# Side-chain replacements in a minibinder against TusB/DsrH

The starting design was a 92-residue minibinder with three helices set against the sulfur relay protein TusB/DsrH from Gammaproteobacteria. All structures and binding effects described here were inferred by computation, not observed in experiments.

Target: MSLVSEGTLHCLSASPGSPVARRLLTQVDGGQPVLLLGRAVILAAASHPDLPQWIASGAALYALEEDLQAYAVSEPGPGVTRASYADWVALSERYPTQTLWR

Starting design: EEEEEEEEEAAREAIRALNRWYDQYLEQGNKEQLLSLLRFHRRQIGRSIRRLRRLRRRSRRERRMLRRLRELFERVEELIEELEEIIEEEEQ

The predicted pose of the binder on its target:
């Protein structure tokens, strides 16, 4: 069995709960990476009402730390990994295709 | 002091990783995808810069983060210009 990490890095910058974000939620399956950028990082707050659905999807959630700071998200919820821009670049090397959800 | 050195090294690593990533994509021939990705991240970095600049008072950590974002923004812009020139030359 091959556990290939090839595939797509999903970059979400649309607001949580937007039609774009909901469409992405229907398309991710377990283990697929979703990088939250810009306004989307608000989803990462531990108290955000949509976060449980994203966790239940099995998506590997990353939130850009620079944007967490800029949007004042001080306590990301469990299941969200903080990622620097350097981590974003490392993810881009691992996942050669990126899909932009904006 | 130790935290400051870690942040400076992380910034240098981000630039080096960006250069490596750009070169890899360029070798693969996915120039339009690469341009789209660079423009997307330039926009997100720019929004982060603007939000941090609107803070009435910034901590030392936030000032360092702002400096690093500006450096990254400038590097991304340089890569976009280079890629646009490459694409234009290929179209002639």
């Amino acid at each position: 069995m091959s556990l290939v990490s090839e595939g797509t890095l999903h970059c979400l910058s649309a607001s949580p709960g937007s039609p774009v974000a909901r469409r992405l939620l229907t398309q991710v399956d377990g283990g697929q990476p979703v990088l939250l950028l810009g306004r989307a990082v608000i989803l990462a707050a531990a108290s955000h009402p949509d976060l449980p659905q994203w966790i239940a999807s099995g998506a590997a959630l990353y939130a850009l730390e620079e944007d967490l700071q800029a949007y004042a998200v001080s306590e990301p919820g469990p299941g969200v990994t903080r990622a620097s821009y350097a981590d974003w670049v490392a993810l881009s090397e691992r996942y050669p295709t990126q899909t932009l959800w904006r | 002091e130790e935290e400051e050195e870690e942040e400076e090294e992380a910034a240098r690593e981000a630039i080096r990783a960006l250069n490596r990533w750009y070169d890899q994509y360029l070798e693969q021939g996915n120039k339009e995808q690469l341009l789209s990705l660079l423009r997307f991240h330039r926009r997100q970095i720019g929004r982060s810069i603007r939000r941090l600049r609107r803070l009435r008072r910034r901590s030392r950590r936030e000032r360092r983060m702002l400096r690093r974002l500006r450096e990254l923004f400038e590097r991304v812009e340089e890569l976009i210009e280079e890629l646009e020139e490459i694409i234009e030359e290929e179209e002639q």

Binder helix 1 laid W21 against target W88, V89, S92 and E93. Helix 2 placed F40, H41 and I45 along a largely hydrophobic surface that included target C11, L37, Y85, W88 and L100. Helix 3 met the polar target residues E65, E66 and Q69 and also reached Y85. Each mutant was compared with its parent, the best design up to that point.

## Helices 1 and 2 on the target surface

When F40→G and R51→I were applied, binding was predicted to weaken sharply. F40 had covered target C11, L37 and L100, and R51 had hydrogen-bonded to target Y71. Losing the ring probably left a hydrophobic patch bare, but the mutant could not be placed reliably.

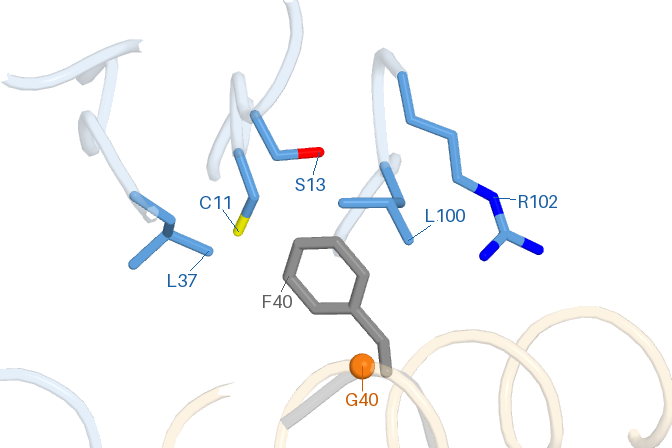
F40→G beside target C11, L37 and L100, with the old side chain gray, the new one orange and target residues blue. The close-ups each come from a single predicted structure, whose polar contacts are dashed; only those that persist from model to model count as bonds in the text.

With W21→T and I45→V, the computed affinity fell. No dependable pose emerged. Both side chains became smaller, and threonine was unlikely to span the stretch from target W88 to E93 that tryptophan had covered.

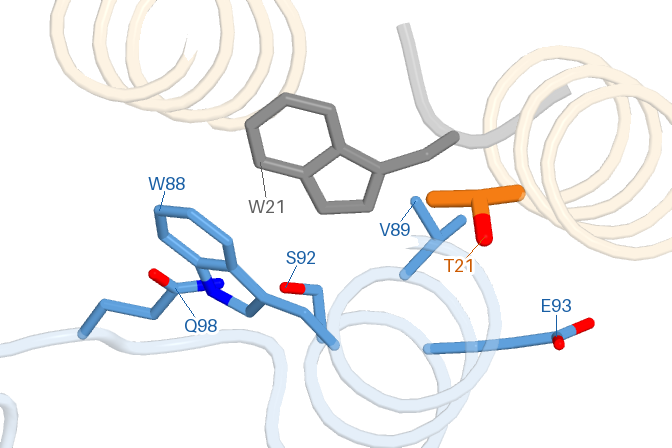
W21→T beside target W88, V89, S92 and E93.

The next mutant carried A14→G and A17→E, which hurt predicted binding. A14 had rested on target A86, and A17 had grazed target V89 and E93. The new arrangement was uncertain, but glycine may have loosened the helix, or glutamate may have repelled E93.

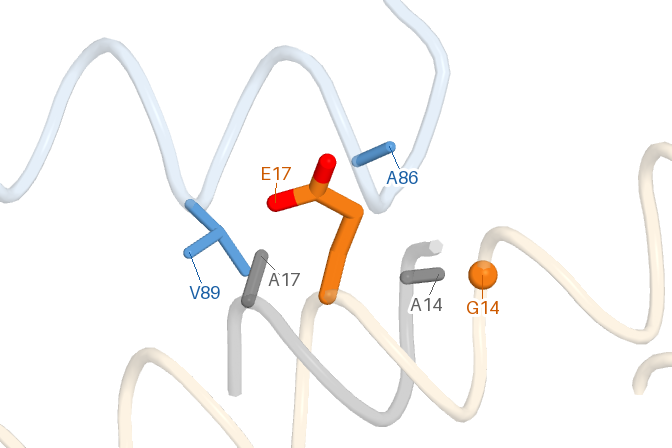
A14→G and A17→E near target A86 and V89.

When I45→V and R51→M were applied, binding was expected to remain about the same. Valine still lay against target Y85, and methionine retained contact with target Y71 without the hydrogen bond. That bond therefore appeared dispensable, although neither replacement was kept.

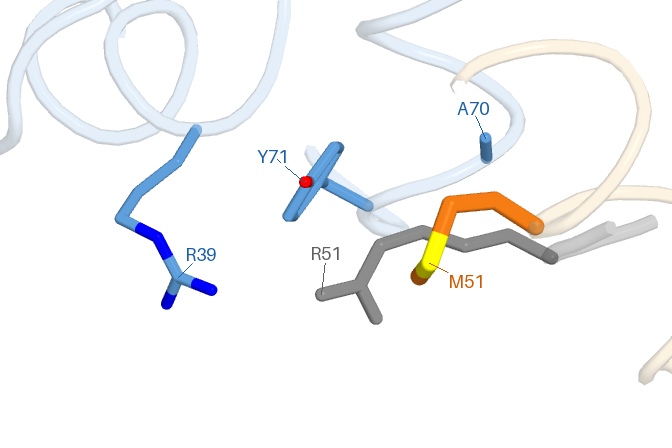
R51→M near target A70 and Y71.

## The polar rim and the surface around target Q98

With E62→Q, the modelled affinity stayed roughly where it was. A hydrogen bond to target Q69 gave way to a glancing contact, suggesting that it had contributed little. The starting design remained the parent.

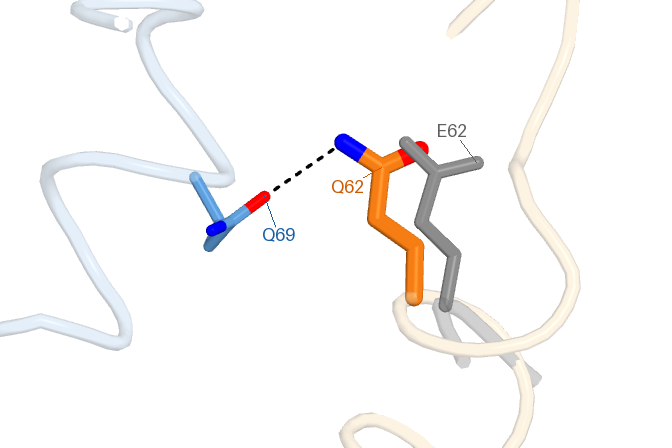
E62→Q opposite target Q69.

The pair Q24→R and R68→E helped predicted binding. Arginine brought a positive charge near target E93 but only brushed it and P96, while position 68 had no lasting target contact in either form. Binder H41 gained a hydrogen bond to target Q98, but the direct contacts did not explain the gain. Both replacements were carried forward.

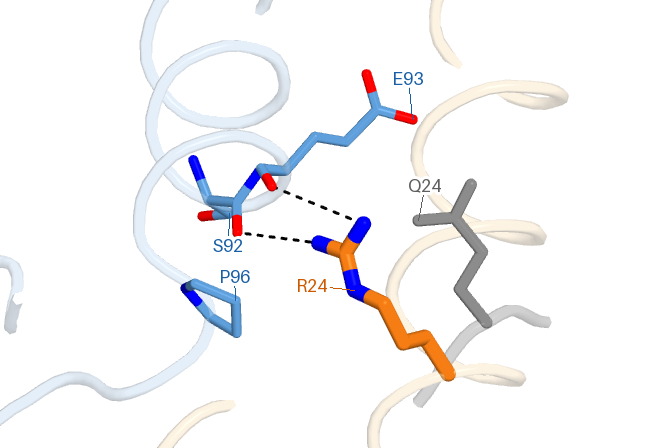
Q24→R near target E93 and P96.

When R24→Q and F40→E were applied, binding was predicted to weaken greatly. The mutant had no reliable pose. F40 had contacted target C11, S13, L37 and L100, a mostly nonpolar site where burying a carboxylate would probably be costly. The reversion at position 24 may also have contributed.

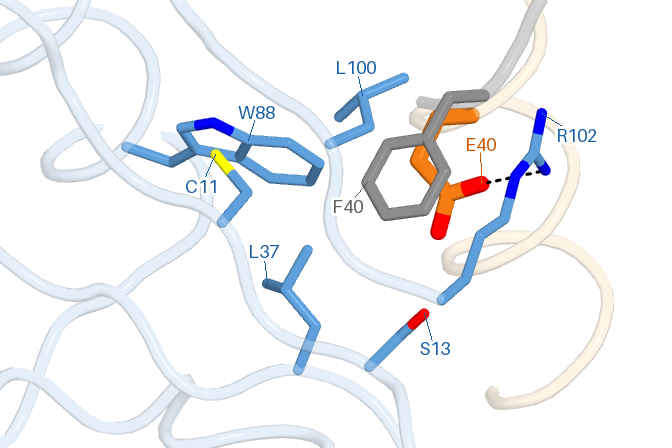
F40→E among target C11, S13, L37 and L100.

With L37→N in the binder, the computed affinity rose substantially. Leucine had leaned on target Q98 and L100, whereas asparagine hydrogen-bonded to Q98 and the backbone of target P96. Its amide apparently satisfied polar groups that leucine could only cover. The binder also shifted, bringing A14, A17 and W21 against target Y85, A86 and V89, respectively. This mutant became the parent.

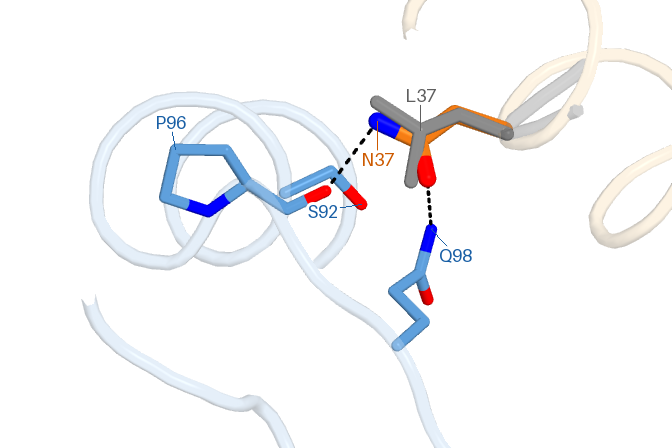
L37→N near target P96 and Q98, with the old binder overlaid on the new pose.

## The aromatic face at target Y85 and W88

The combination of A10→K and I45→L improved predicted binding. Unlike alanine, lysine reached target E65 and formed a salt bridge, while binder R61 lost its bridge to that residue. Leucine kept the contact with target Y85 and added W88, perhaps because it branches farther from the backbone than isoleucine. Either replacement could have been responsible, and both were retained.

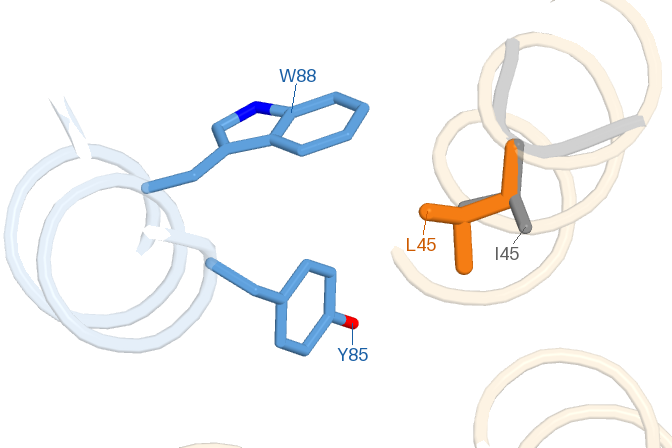
I45→L against target Y85 and W88.

When R16→A and H41→L were applied, binding was expected to weaken severely. Position 16 had no persistent target contact before or after. H41 had hydrogen-bonded to target Y85, W88 and S92; leucine still touched the two aromatic residues but made none of those bonds, and the pose shifted. The site seemed to need polarity as well as bulk.

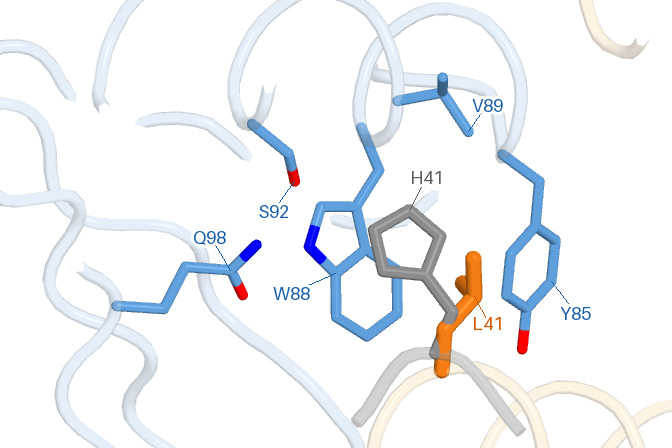
H41→L beside target Y85, W88, V89 and S92.

## The acidic flanks at target E66 and E93

With L52→K and L69→A, the modelled affinity fell steeply. The leucines had rested on target A70 and E66, respectively. Lysine only skimmed E66 despite its opposite charge, and alanine made no stable contact, so lost packing was a plausible cause.

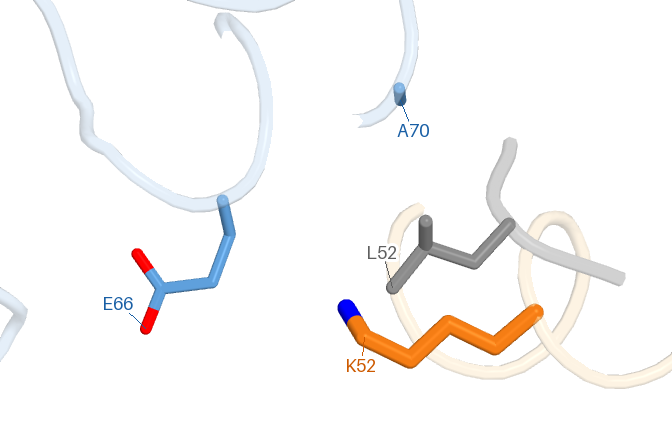
L52→K near target E66 and A70.

Another mutant combined W21→Q with L72→I, which greatly reduced predicted binding. Isoleucine preserved the contact with target Y85. Glutamine still touched target V89 and E93 and hydrogen-bonded to S92, but probably could not substitute for the broad indole surface. Binder N37 and H41 also lost hydrogen bonds to target Q98 and W88.

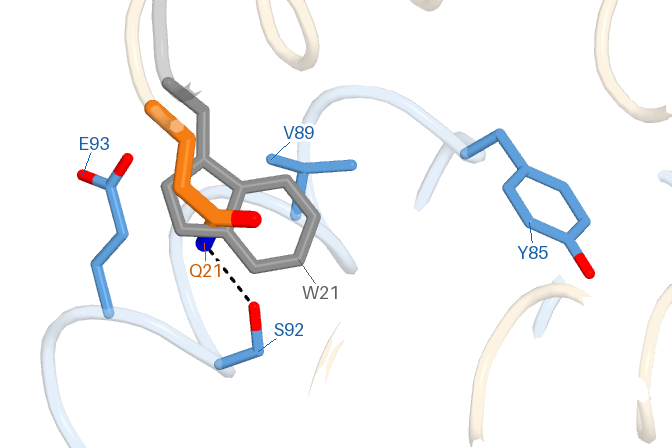
W21→Q beside target V89, S92 and E93.

When R24→H and L69→Q were applied, binding was predicted to weaken markedly. In this parent, R24 formed a salt bridge with target E93, which histidine exchanged for contact with target P96. The new glutamine hydrogen-bonded to target E66, but the binder shifted and its K10 lost the bridge to target E65. The added bond may have been too little to offset two lost charge pairs.

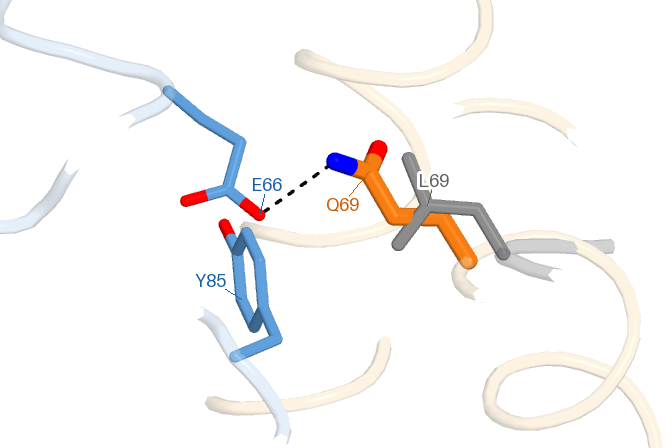
L69→Q near target E66 and Y85, with the old binder overlaid on the new pose.

With Y25→A and L69→K, the computed affinity was essentially unchanged. Alanine gave up the tyrosine's contact with target E93, while lysine replaced packing against target E66 with a salt bridge. The effects may have cancelled, or both may have been small. The parent was kept.

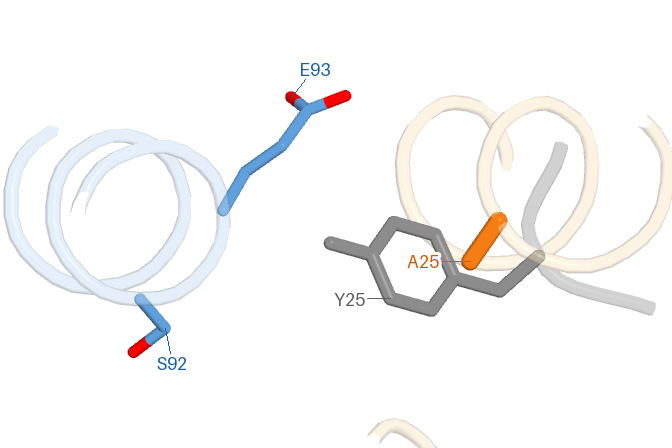
Y25→A near target S92 and E93.

## The central contacts of helix 2 and the edge of helix 3

The binder reversion N37→L was strongly detrimental to predicted binding. Leucine returned to target Q98 and L100 without the hydrogen bond to Q98, and the pose moved, breaking helix 1 contacts made by K10, A14 and A17. This single replacement supported the preference for asparagine in a second background.

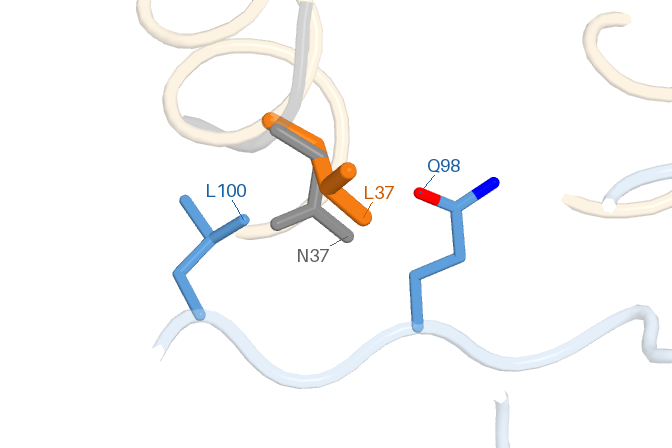
N37→L beside target Q98 and L100, with the old binder overlaid on the new pose.

When F40→R and L45→I were applied, binding was expected to weaken sharply. F40 had nestled among target C11, W88, Q98 and L100, whereas arginine merely grazed Q98. Isoleucine retained target Y85 but lost W88. Both replacements thus removed hydrophobic contact, which probably accounted for the decline.

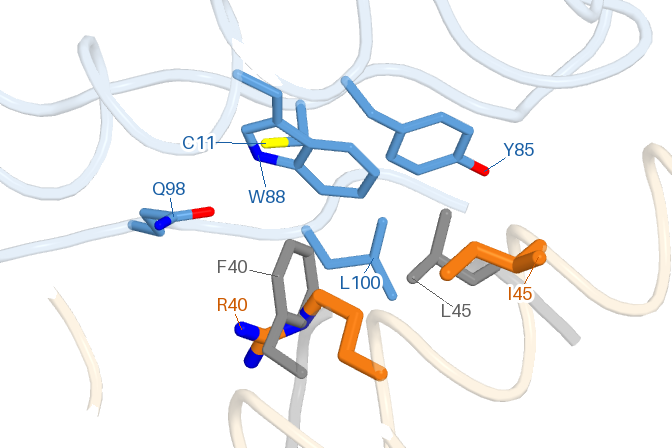
F40→R and L45→I among target C11, Y85, W88, Q98 and L100.

With M65→H and V76→W, the modelled affinity dropped far below that of the parent. Histidine kept the methionine's contact with target E66 but lost Q69. Tryptophan reached target V89, where valine had only brushed Y85. Its bulk may have disturbed helix 1, since binder K10 and A14 parted from target E65 and Y85.

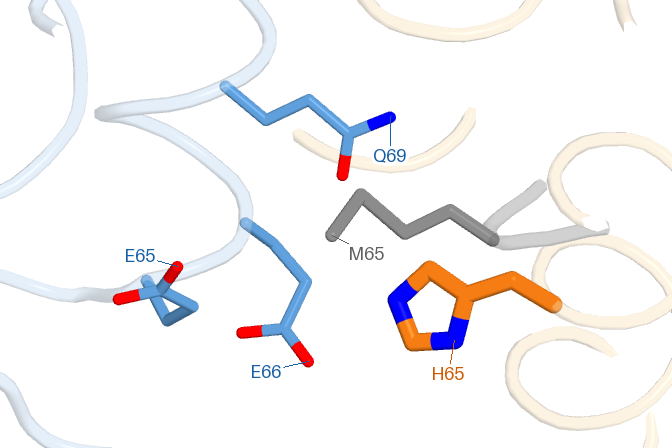
M65→H near target E65, E66 and Q69.

## The interface as a whole

The best design carried A10→K, Q24→R, L37→N, I45→L and R68→E. It was predicted to bind far better than the starting design, and its interface was modelled with confidence.

Final design: EEEEEEEEEKAREAIRALNRWYDRYLEQGNKEQLLSNLRFHRRQLGRSIRRLRRLRRRSRRERRMLRELRELFERVEELIEELEEIIEEEEQ

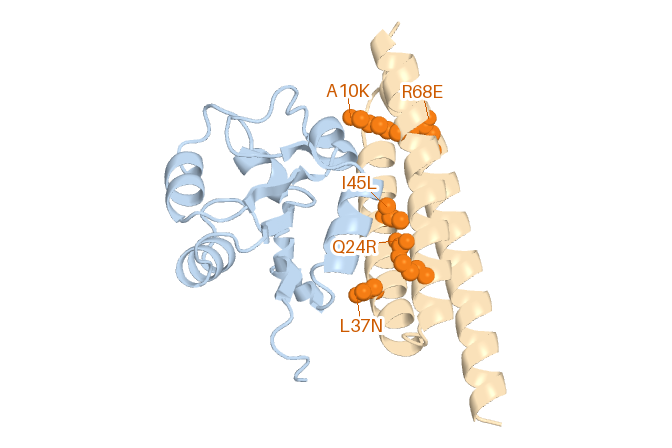
The final complex, with the target pale blue, the binder pale orange and side chains that differ from the start as orange spheres.

The predictions favored a binder whose helix 2 combined hydrophobic packing with well-placed hydrogen bonds. Its aromatic F40 covered target C11, W88 and L100, and L45 spanned target Y85 and W88. Beside them, the polar ring of H41 bonded to target Y85, W88 and S92, and the amide of N37 bonded to target Q98. The evidence was clearest for N37, because the other preferences came from paired replacements.

Around this center, the predictions favored a large aromatic at binder position 21, alanines at 14 and 17, and nonpolar chains at 52 and 65. Positive charges at 10 and 24 complemented target E65 and E93, and position 69 accommodated leucine or lysine against target E66. Binder positions 25, 51 and 62 appeared more tolerant. The computed outcomes argued against glycine or a charged residue at 40, leucine at 37 or 41, smaller polar residues at 21 and, more tentatively, added bulk at 76.